The starting design was an 86-residue helical minibinder set against loops of a Rieske domain-containing protein from Zunongwangia. All structures were computer models, and all effects on binding were predicted by scoring them rather than measured.

Target sequence: MKRFLFYSLLSILITGCSASDDGRYNNPNLVDVNFQYRINIESAEFNQLQFPGNQVAIYYEGVGIGGVVVYNVNNDLYLAYELSDPNHIPNPNCPGMTMNGIEATCSCEGNVYNIVTGEQVEGDGEYAMKAYRVETNGRLITISN

Starting binder sequence: NEYQEKMKERLEKYRDVLVKIVGEKRTDEAAEEFKRTQDLKKAVEFFEEVKEHVADKWPELTPEEQVNYFKFYHFMRGVKEYVENQ

Backbone model:
């Protein structure tokens, strides 16, 4: 009787662990989109990205799903995240999260994320923000998926 | 101007999702009106109409159509900003 219950509990744990831990390509809330976008940090629109700790949100046609935020970690490393909230289904009334400092906020659900880590800081969702590839040559930042 | 050329192209490119949101007749009327008038302000008014109906149709859109709506949304946000700064 104890061995049967032990094996039953172990089977449940194993099944749960394999299905729920990979949210990036298996996040049903986020459609996989291919894009490439290049920004020049010397331009007036993007020049704040010359300074560590600064960010710029981009809400242009074909850039991510709901938009992309770019963050300067230290001039040698930039991060880029999808601005669609990873923790709710797509909603036409809140297509992309809005920035306040280093926090991204979804007005629909009140979810809040820290763009330094991509981790949720307000709400109880299962998914971190979706990261995109970032390459730089010092002046040009190329963001892709 | 450049936005006028882009608007003609985008109304055609995103026609299928716009048809699902506001219907084929209304979508084609907006595209023909823009072709005739080149009036970006009226194109923005059409976008405001699309936004009023999209929530009711949203569950009927495929994931790709929802992404195409967001692409149109962001394009039209740029058009609206341009029109308001003239």
């Amino acid at each position: 009787m104890k061995r049967f219950l032990f094996y039953s509990l172990l089977s449940i744990l194993i099944t749960g662990c394999s299905a729920s831990d990979d949210g990036r390509y298996n996040n049903p809330n986020l459609v996989d989109v291919n894009f490439q976008y290049r920004i020049n940090i010397e331009s007036a629109e993007f020049n704040q990205l010359q300074f560590p700790g600064n960010q710029v949100a981009i809400y242009y046609e074909g850039v991510g799903i709901g938009g992309v935020v770019v963050y300067n970690v230290n001039n040698d490393l930039y991060l880029a995240y999808e601005l669609s909230d990873p923790n709710h289904i797509p909603n036409p009334n809140c297509p992309g999260m809005t920035m306040n400092g280093i926090e991204a906020t979804c007005s629909c659900e009140g979810n809040v994320y820290n763009i330094v880590t991509g981790e949720q800081v307000e709400g109880d969702g299962e998914y971190a923000m979706k990261a995109y590839r970032v390459e730089t040559n010092g002046r040009l930042i190329t963001i892709s998926n | 101007n450049e936005y006028q050329e882009k608007m003609k192209e985008r109304l055609e490119k995103y026609r299928d999702v716009l048809v699902k949101i506001v219907g084929e007749k209304r979508t084609d009327e907006a595209a023909e009106e823009f072709k005739r008038t080149q009036d970006l302000k009226k194109a923005v008014e059409f976008f405001e109409e699309v936004k009023e109906h999209v929530a009711d149709k949203w569950p009927e859109l495929t994931p790709e159509e929802q992404v195409n709506y967001f692409k149109f949304y962001h394009f039209m946000r740029g058009v609206k900003e341009y029109v308001e700064n003239q």

Binder helix 1 met target E61 through a salt bridge from R10 and a hydrogen bond from Y14. In helix 3, V54 and W58 lay against target P92, and W58 hydrogen-bonded to the backbone of target P90. Helix 4 reached across target V31 and V33, the Y59–G66 loop and the proline-rich P90–P95 stretch. Each trial modified the best binder so far, termed the reference, and was compared with it.

Trial 1 made the substitution K71N in helix 4, where the lysine had rested on target E61 and G62. The variant scored above the starting design and became the reference. N71 still touched E61 and added a hydrogen bond to the G62 backbone, suggesting that a short amide suited the exposed main chain of this loop.

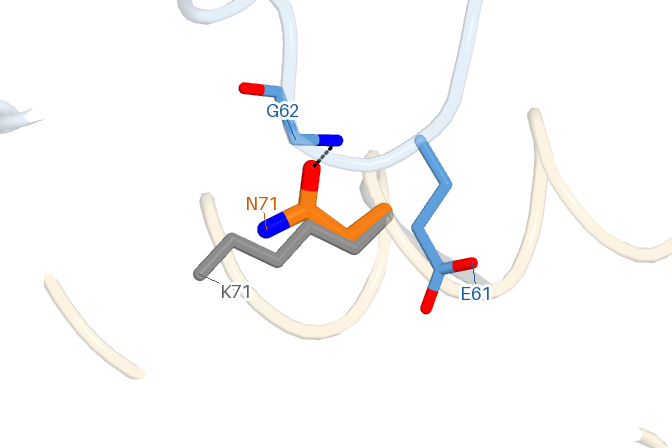
K71N, with the old side chain in gray, the new one in orange and target E61 and G62 in blue. Dashes in these pictures mark polar contacts in a single prediction; the text goes by what most predictions agree on, which may be fewer bonds.

Trial 2 combined Q38G/Y73Q/H74K. Loop residue Q38 had no lasting target contact, while in helix 4, Y73 touched target P95 and H74 touched target Y59, Y60 and G66. The modelled interface improved, and all three substitutions were carried forward. G38 remained uninvolved and Q73 only grazed target P92 and P95, but K74 lay along target Y59–E61 and hydrogen-bonded to the backbone of Y60, V63 and I65. An ammonium group among backbone carbonyls was a plausible source of the gain, although this trial did not isolate it.

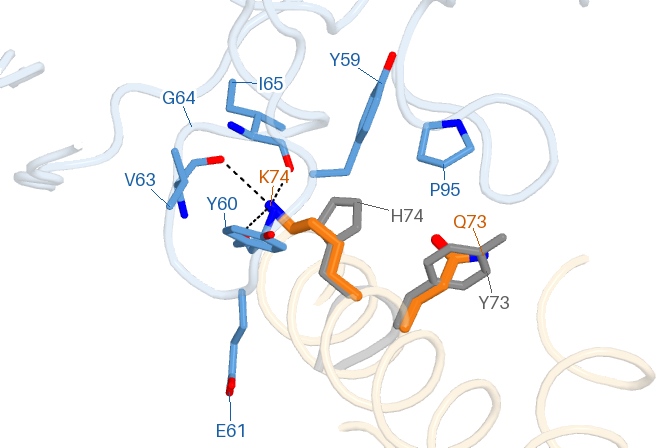
H74K and Y73Q with target Y59–E61, V63–I65 and P95.

In trial 3, G23S/W58F/K74R altered a loop glycine without steady target contact, the tryptophan covering target P90–P92, and the lysine bonded to the loop around target V63. This combination underperformed in silico. S23 made no steady contact, F58 kept the packing but not the P90 hydrogen bond, and R74 bonded to target Y60 and I65 but not V63. Binder F75 also left target E61. Loss of the indole NH may have contributed, since phenylalanine has no side-chain donor.

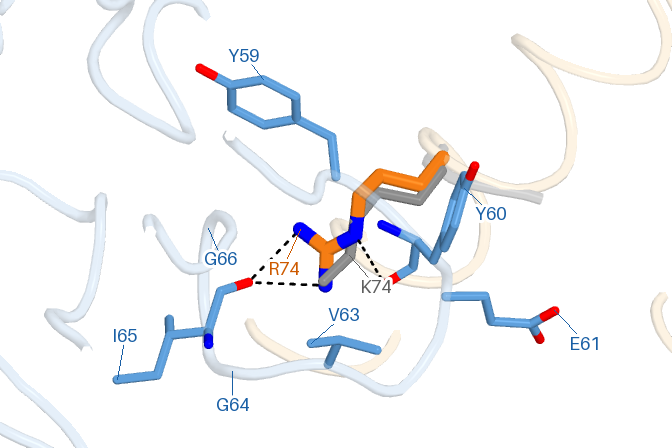
K74R with target Y59–E61 and V63–G66.

Trial 4 introduced P63W in helix 4, replacing a proline that lay against target V31. The substitution was predicted to be harmful. W63 reached target N29 as well as V31, and binder R77 gained contact with target Y59, so the contacts did not explain the decline. Proline may simply have suited this early position in the helix better.

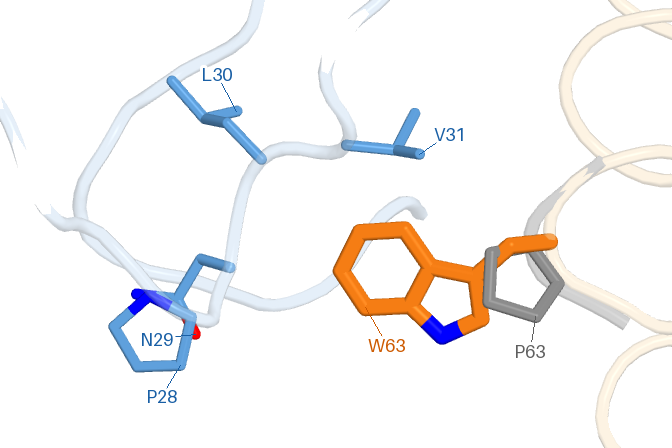
P63W beside target P28–V31.

Trial 5 tested Y14A/Q73I/F75R. Binder Y14 had hydrogen-bonded to target E61, F75 had leaned on the same glutamate, and Q73 had skimmed target P92 and P95. The variant scored far below the reference. Neither A14 nor I73 held a target contact, and although R75 formed a salt bridge with E61, binder R10 lost its own. The new ion pair was probably a poor exchange for the polar contacts from helix 1.

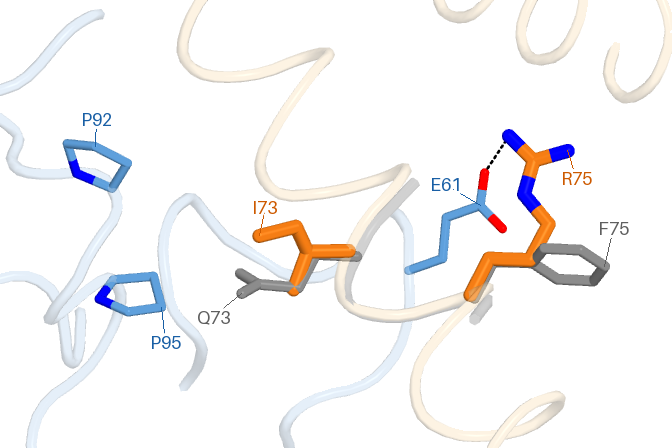
F75R and Q73I with target E61, P92 and P95.

Trial 6 examined K74R alone, replacing the lysine bonded to the backbone of target Y60, V63 and I65. It was predicted to be harmless but offered no gain, and K74 was kept. R74 lay along target Y59–E61 and bonded to the G66 backbone instead, while binder F75 lost touch with E61. Another long, cationic donor could apparently serve here, which pointed to W58F, G23S or the combination as the cost in trial 3.

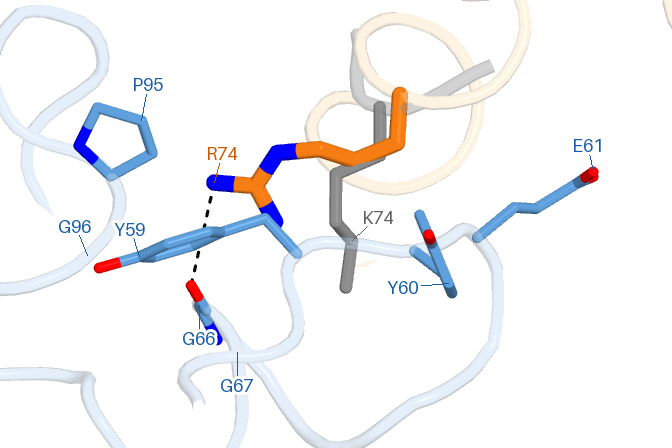
K74R with target Y59–E61, G66, G67, P95 and G96.

In trial 7, W58M/K74Y replaced both the tryptophan bonded to target P90 and the lysine bonded to the target Y59–G66 loop. The modelled interface deteriorated sharply. The binder could not be placed reliably, so no new contacts could be assigned. Disturbing backbone hydrogen bonds on both loops at once was a possible cause.

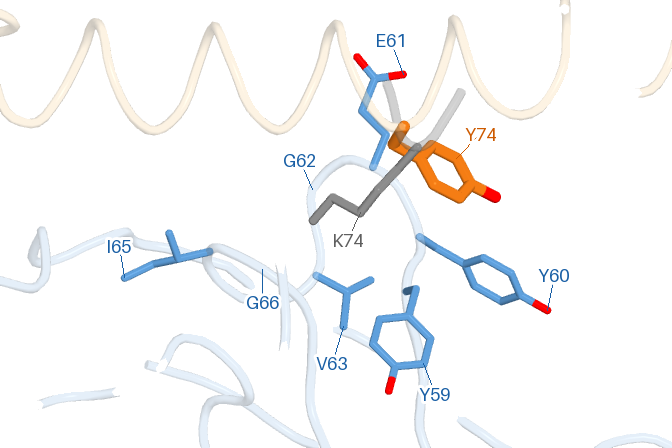
K74Y with target Y59–V63, I65 and G66.

Trial 8 paired A55D/Q66R. A55 in helix 3 had made only slight contact with target P92, as had Q66 in helix 4 with target P90. The pair outperformed the reference in silico and was retained. D55 hydrogen-bonded to target N93, whereas R66 merely brushed target I89. Binder F70 gained contact with target P92 and binder K74 with target G66, although the K74 bond to target Y60 and the F75 packing against target E61 were lost. The new bond or the adjusted seating may have helped, but neither substitution was tested alone.

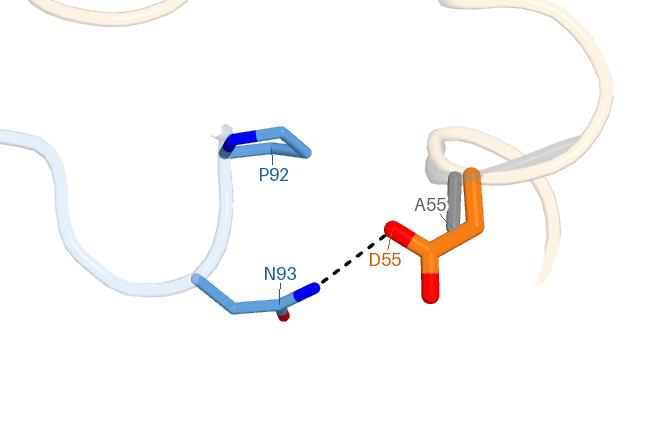
A55D beside target P92 and N93.

Trial 9 applied V54M/W58M/Q73L along the target's proline-rich loop, where binder V54 touched P92, binder W58 covered P90–P92 and binder Q73 sat at the margin. The result fell far below the new reference. M54 and M58 both touched target P92 and L73 touched P95, but position 58 lost P90, including the hydrogen bond, and N91. Binder F70 also lost target P92. A flexible methionine was probably a poor stand-in for a flat indole against proline rings.

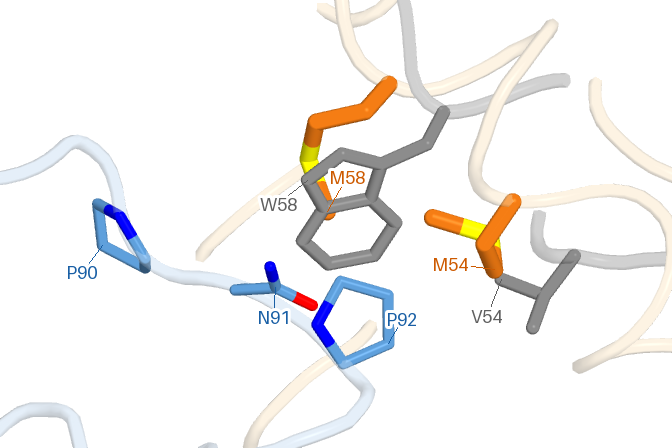
W58M and V54M with target P90–P92.

Trial 10, Y14Q/K74Y, exchanged the tyrosine bonded to target E61 and the lysine bonded to the backbone of target V63 and I65. It was predicted to be very harmful, and no dependable binding arrangement emerged. Both variants carrying Y74 had now behaved this way, consistent with a bulky ring fitting the loop poorly, though each carried a second substitution.

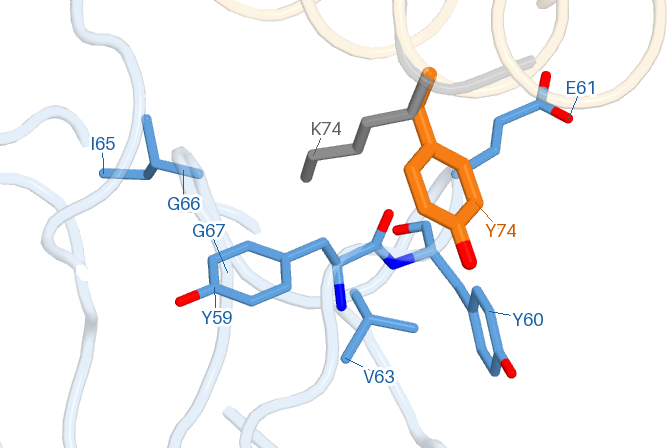
K74Y, overlaid on the earlier design's pose, with target Y59–E61, V63 and I65–G67.

Trial 11 introduced Y14N/W58R/F70L. Binder Y14 had bonded to target E61 and W58 to target P90, while F70 in helix 4 bridged target I65 and the proline-rich loop. The variant underperformed by a wide margin in silico, and its position on the target was uncertain. Removing three aromatic side chains probably cost both packing and hydrogen bonds, in shares that could not be separated.

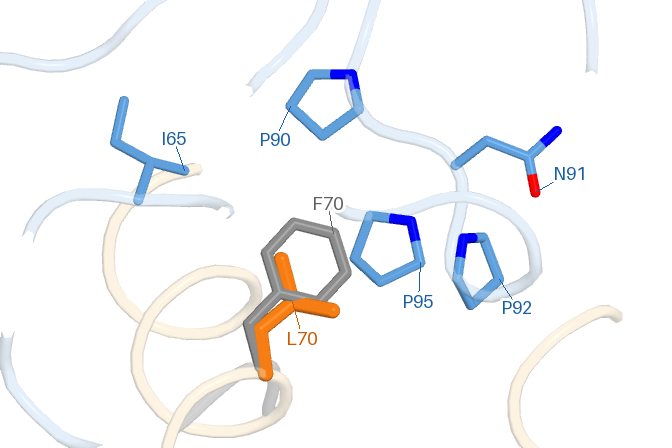
F70L, overlaid on the earlier design's pose, with target I65, P90–P92 and P95.

In trial 12, R10K/D55L/F75R changed the arginine paired with target E61, the aspartate bonded to target N93, and a phenylalanine now at the fringe of E61. The modelled interface deteriorated. Binder K10, R75 and K13 all formed salt bridges with E61, while L55 rested on target P92 without the N93 bond and binder F70 lost P92. Extra positive charge around E61 apparently did not make up for the changes at the proline-rich loop.

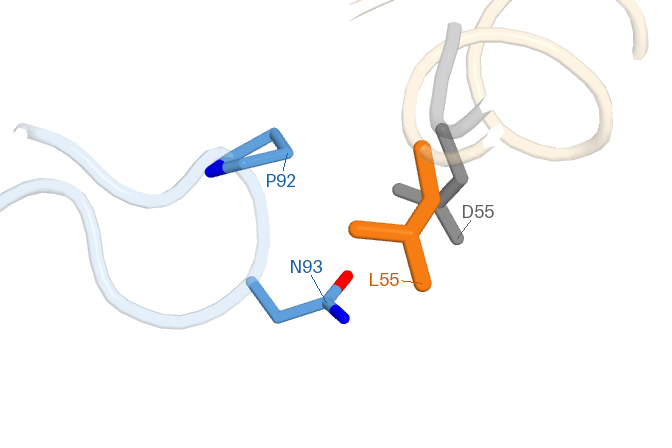
D55L beside target P92 and N93.

Trial 13 made D55E/W58F/Q73I, at binder residues that had respectively bonded to target N93, bonded to target P90 and grazed target P92 and P95. It scored far below the reference. E55 preserved the N93 bond and I73 touched P95, but F58 lost the P90 bond and the N91 contact, and binder F70 withdrew from target P90–P92. Every variant lacking W58 had fared worse, suggesting that its indole helped seat this loop, although it was never replaced alone.

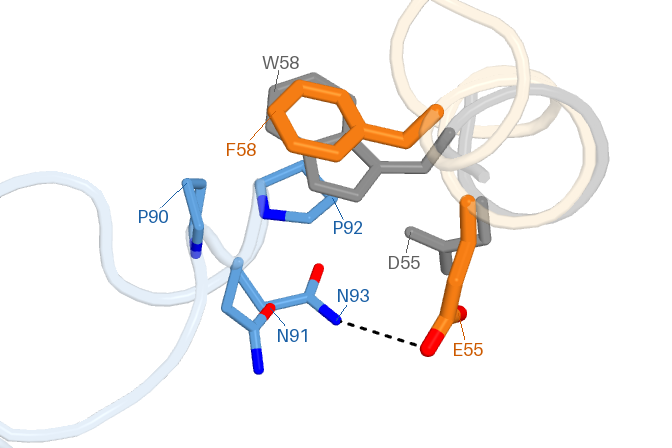
W58F and D55E with target P90–N93.

Trial 14 used Q73S to shorten a side chain in glancing contact with target P92 and P95. The modelled interface was essentially unchanged in quality, and Q73 stayed. S73 had no persistent target contact, implying that the glutamine's light touch contributed little.

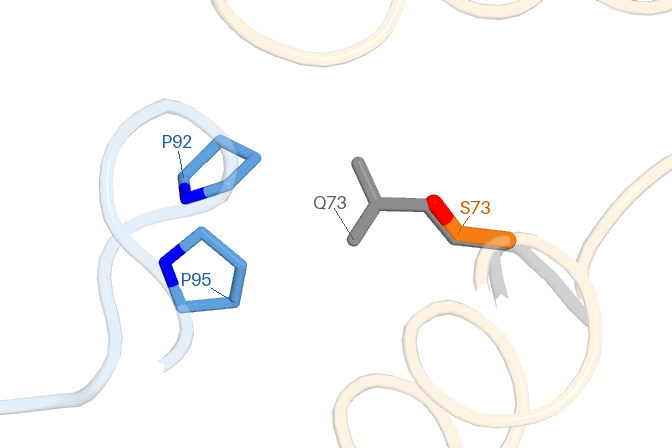
Q73S near target P92 and P95.

Trial 15, F75W, enlarged a ring that only just reached target E61. The variant scored about level with the reference and was not adopted. W75 remained just as peripheral, although binder Y14 gained packing against E61. The larger ring seemed to find no further target surface to cover.

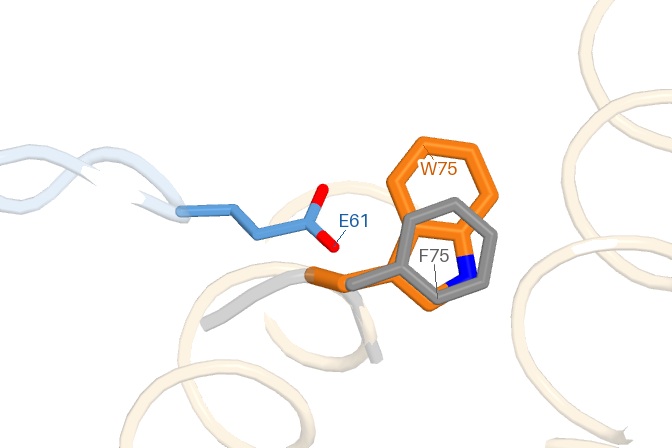
F75W near target E61.

Trial 16 tested K74L alone. The lysine had lain against target Y59–E61 and G66 while bonding to the backbone of V63 and I65. This substitution was predicted to be strongly harmful. L74 still touched Y59–E61 but lost G66 and the hydrogen bonds. Together with the tolerance of arginine, this suggested that the site needed a long side chain with a cationic, hydrogen-donating tip, and that hydrophobic packing was insufficient.

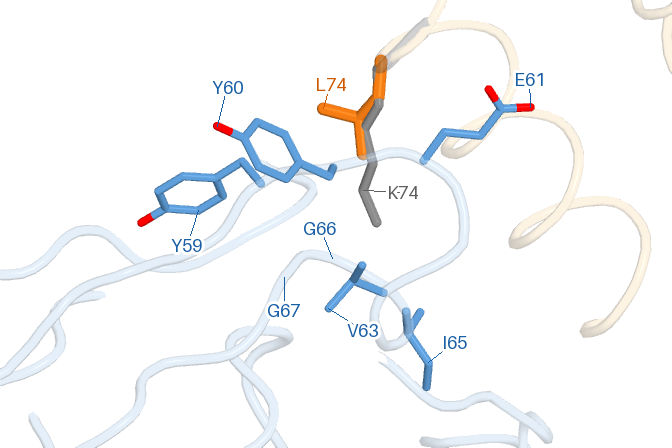
K74L with target Y59–E61, V63 and I65–G67.

Trial 17 combined D55S/E64K, replacing the aspartate bonded to target N93 and a helix 4 glutamate that brushed target V31. The pair was predicted to be roughly neutral, and the reference stood. S55 touched target P92 and N93 only lightly, and K64 made no steady contact. The N93 bond therefore appeared dispensable, unless E64K had offset its loss.

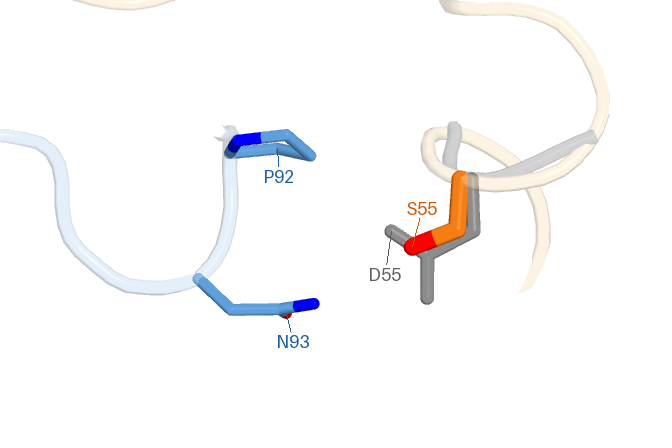
D55S beside target P92 and N93.

The best design overall was that of trial 8, carrying Q38G/A55D/Q66R/K71N/Y73Q/H74K. It scored far above the starting design, and its interface was predicted with confidence.

Final binder sequence: NEYQEKMKERLEKYRDVLVKIVGEKRTDEAAEEFKRTGDLKKAVEFFEEVKEHVDDKWPELTPEERVNYFNFQKFMRGVKEYVENQ

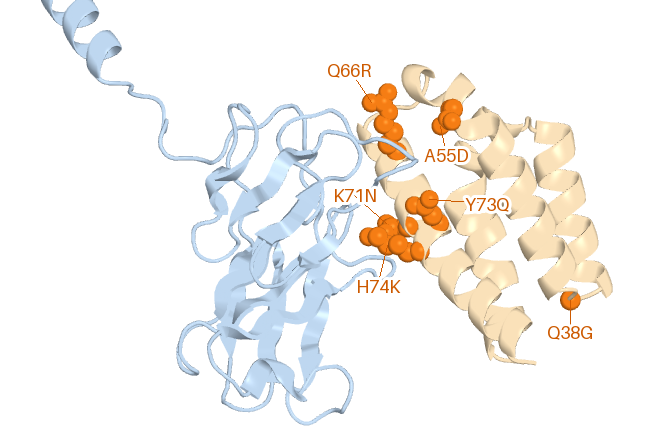
The final complex, with the target in pale blue, the binder in pale orange and side chains that differ from the start as orange spheres.

Taken together, the predictions favored a binder that offered hydrogen bonds to the backbone of the target's Y59–G66 loop and aromatic rings to its proline-rich loop. The clearest preference was for lysine or arginine at binder position 74, supported by asparagine at 71 bonding to target G62. Binder W58 and F70, flanked by V54, covered the target prolines, with W58 also bonding to P90, while binder R10 and Y14 held target E61. Support for keeping these residues came from their contacts and from combined substitutions only. Binder P63 and V67 supplied compact nonpolar contacts to target V31 and V33. Aspartate or serine at binder position 55, glutamine or serine at 73, and phenylalanine or tryptophan at 75 were all tolerated. The predictions disfavored leucine at 74 and tryptophan at 63, as well as combinations that placed tyrosine at 74, removed the aromatic residues at 14, 58 or 70, or brought arginine at 75 against target E61.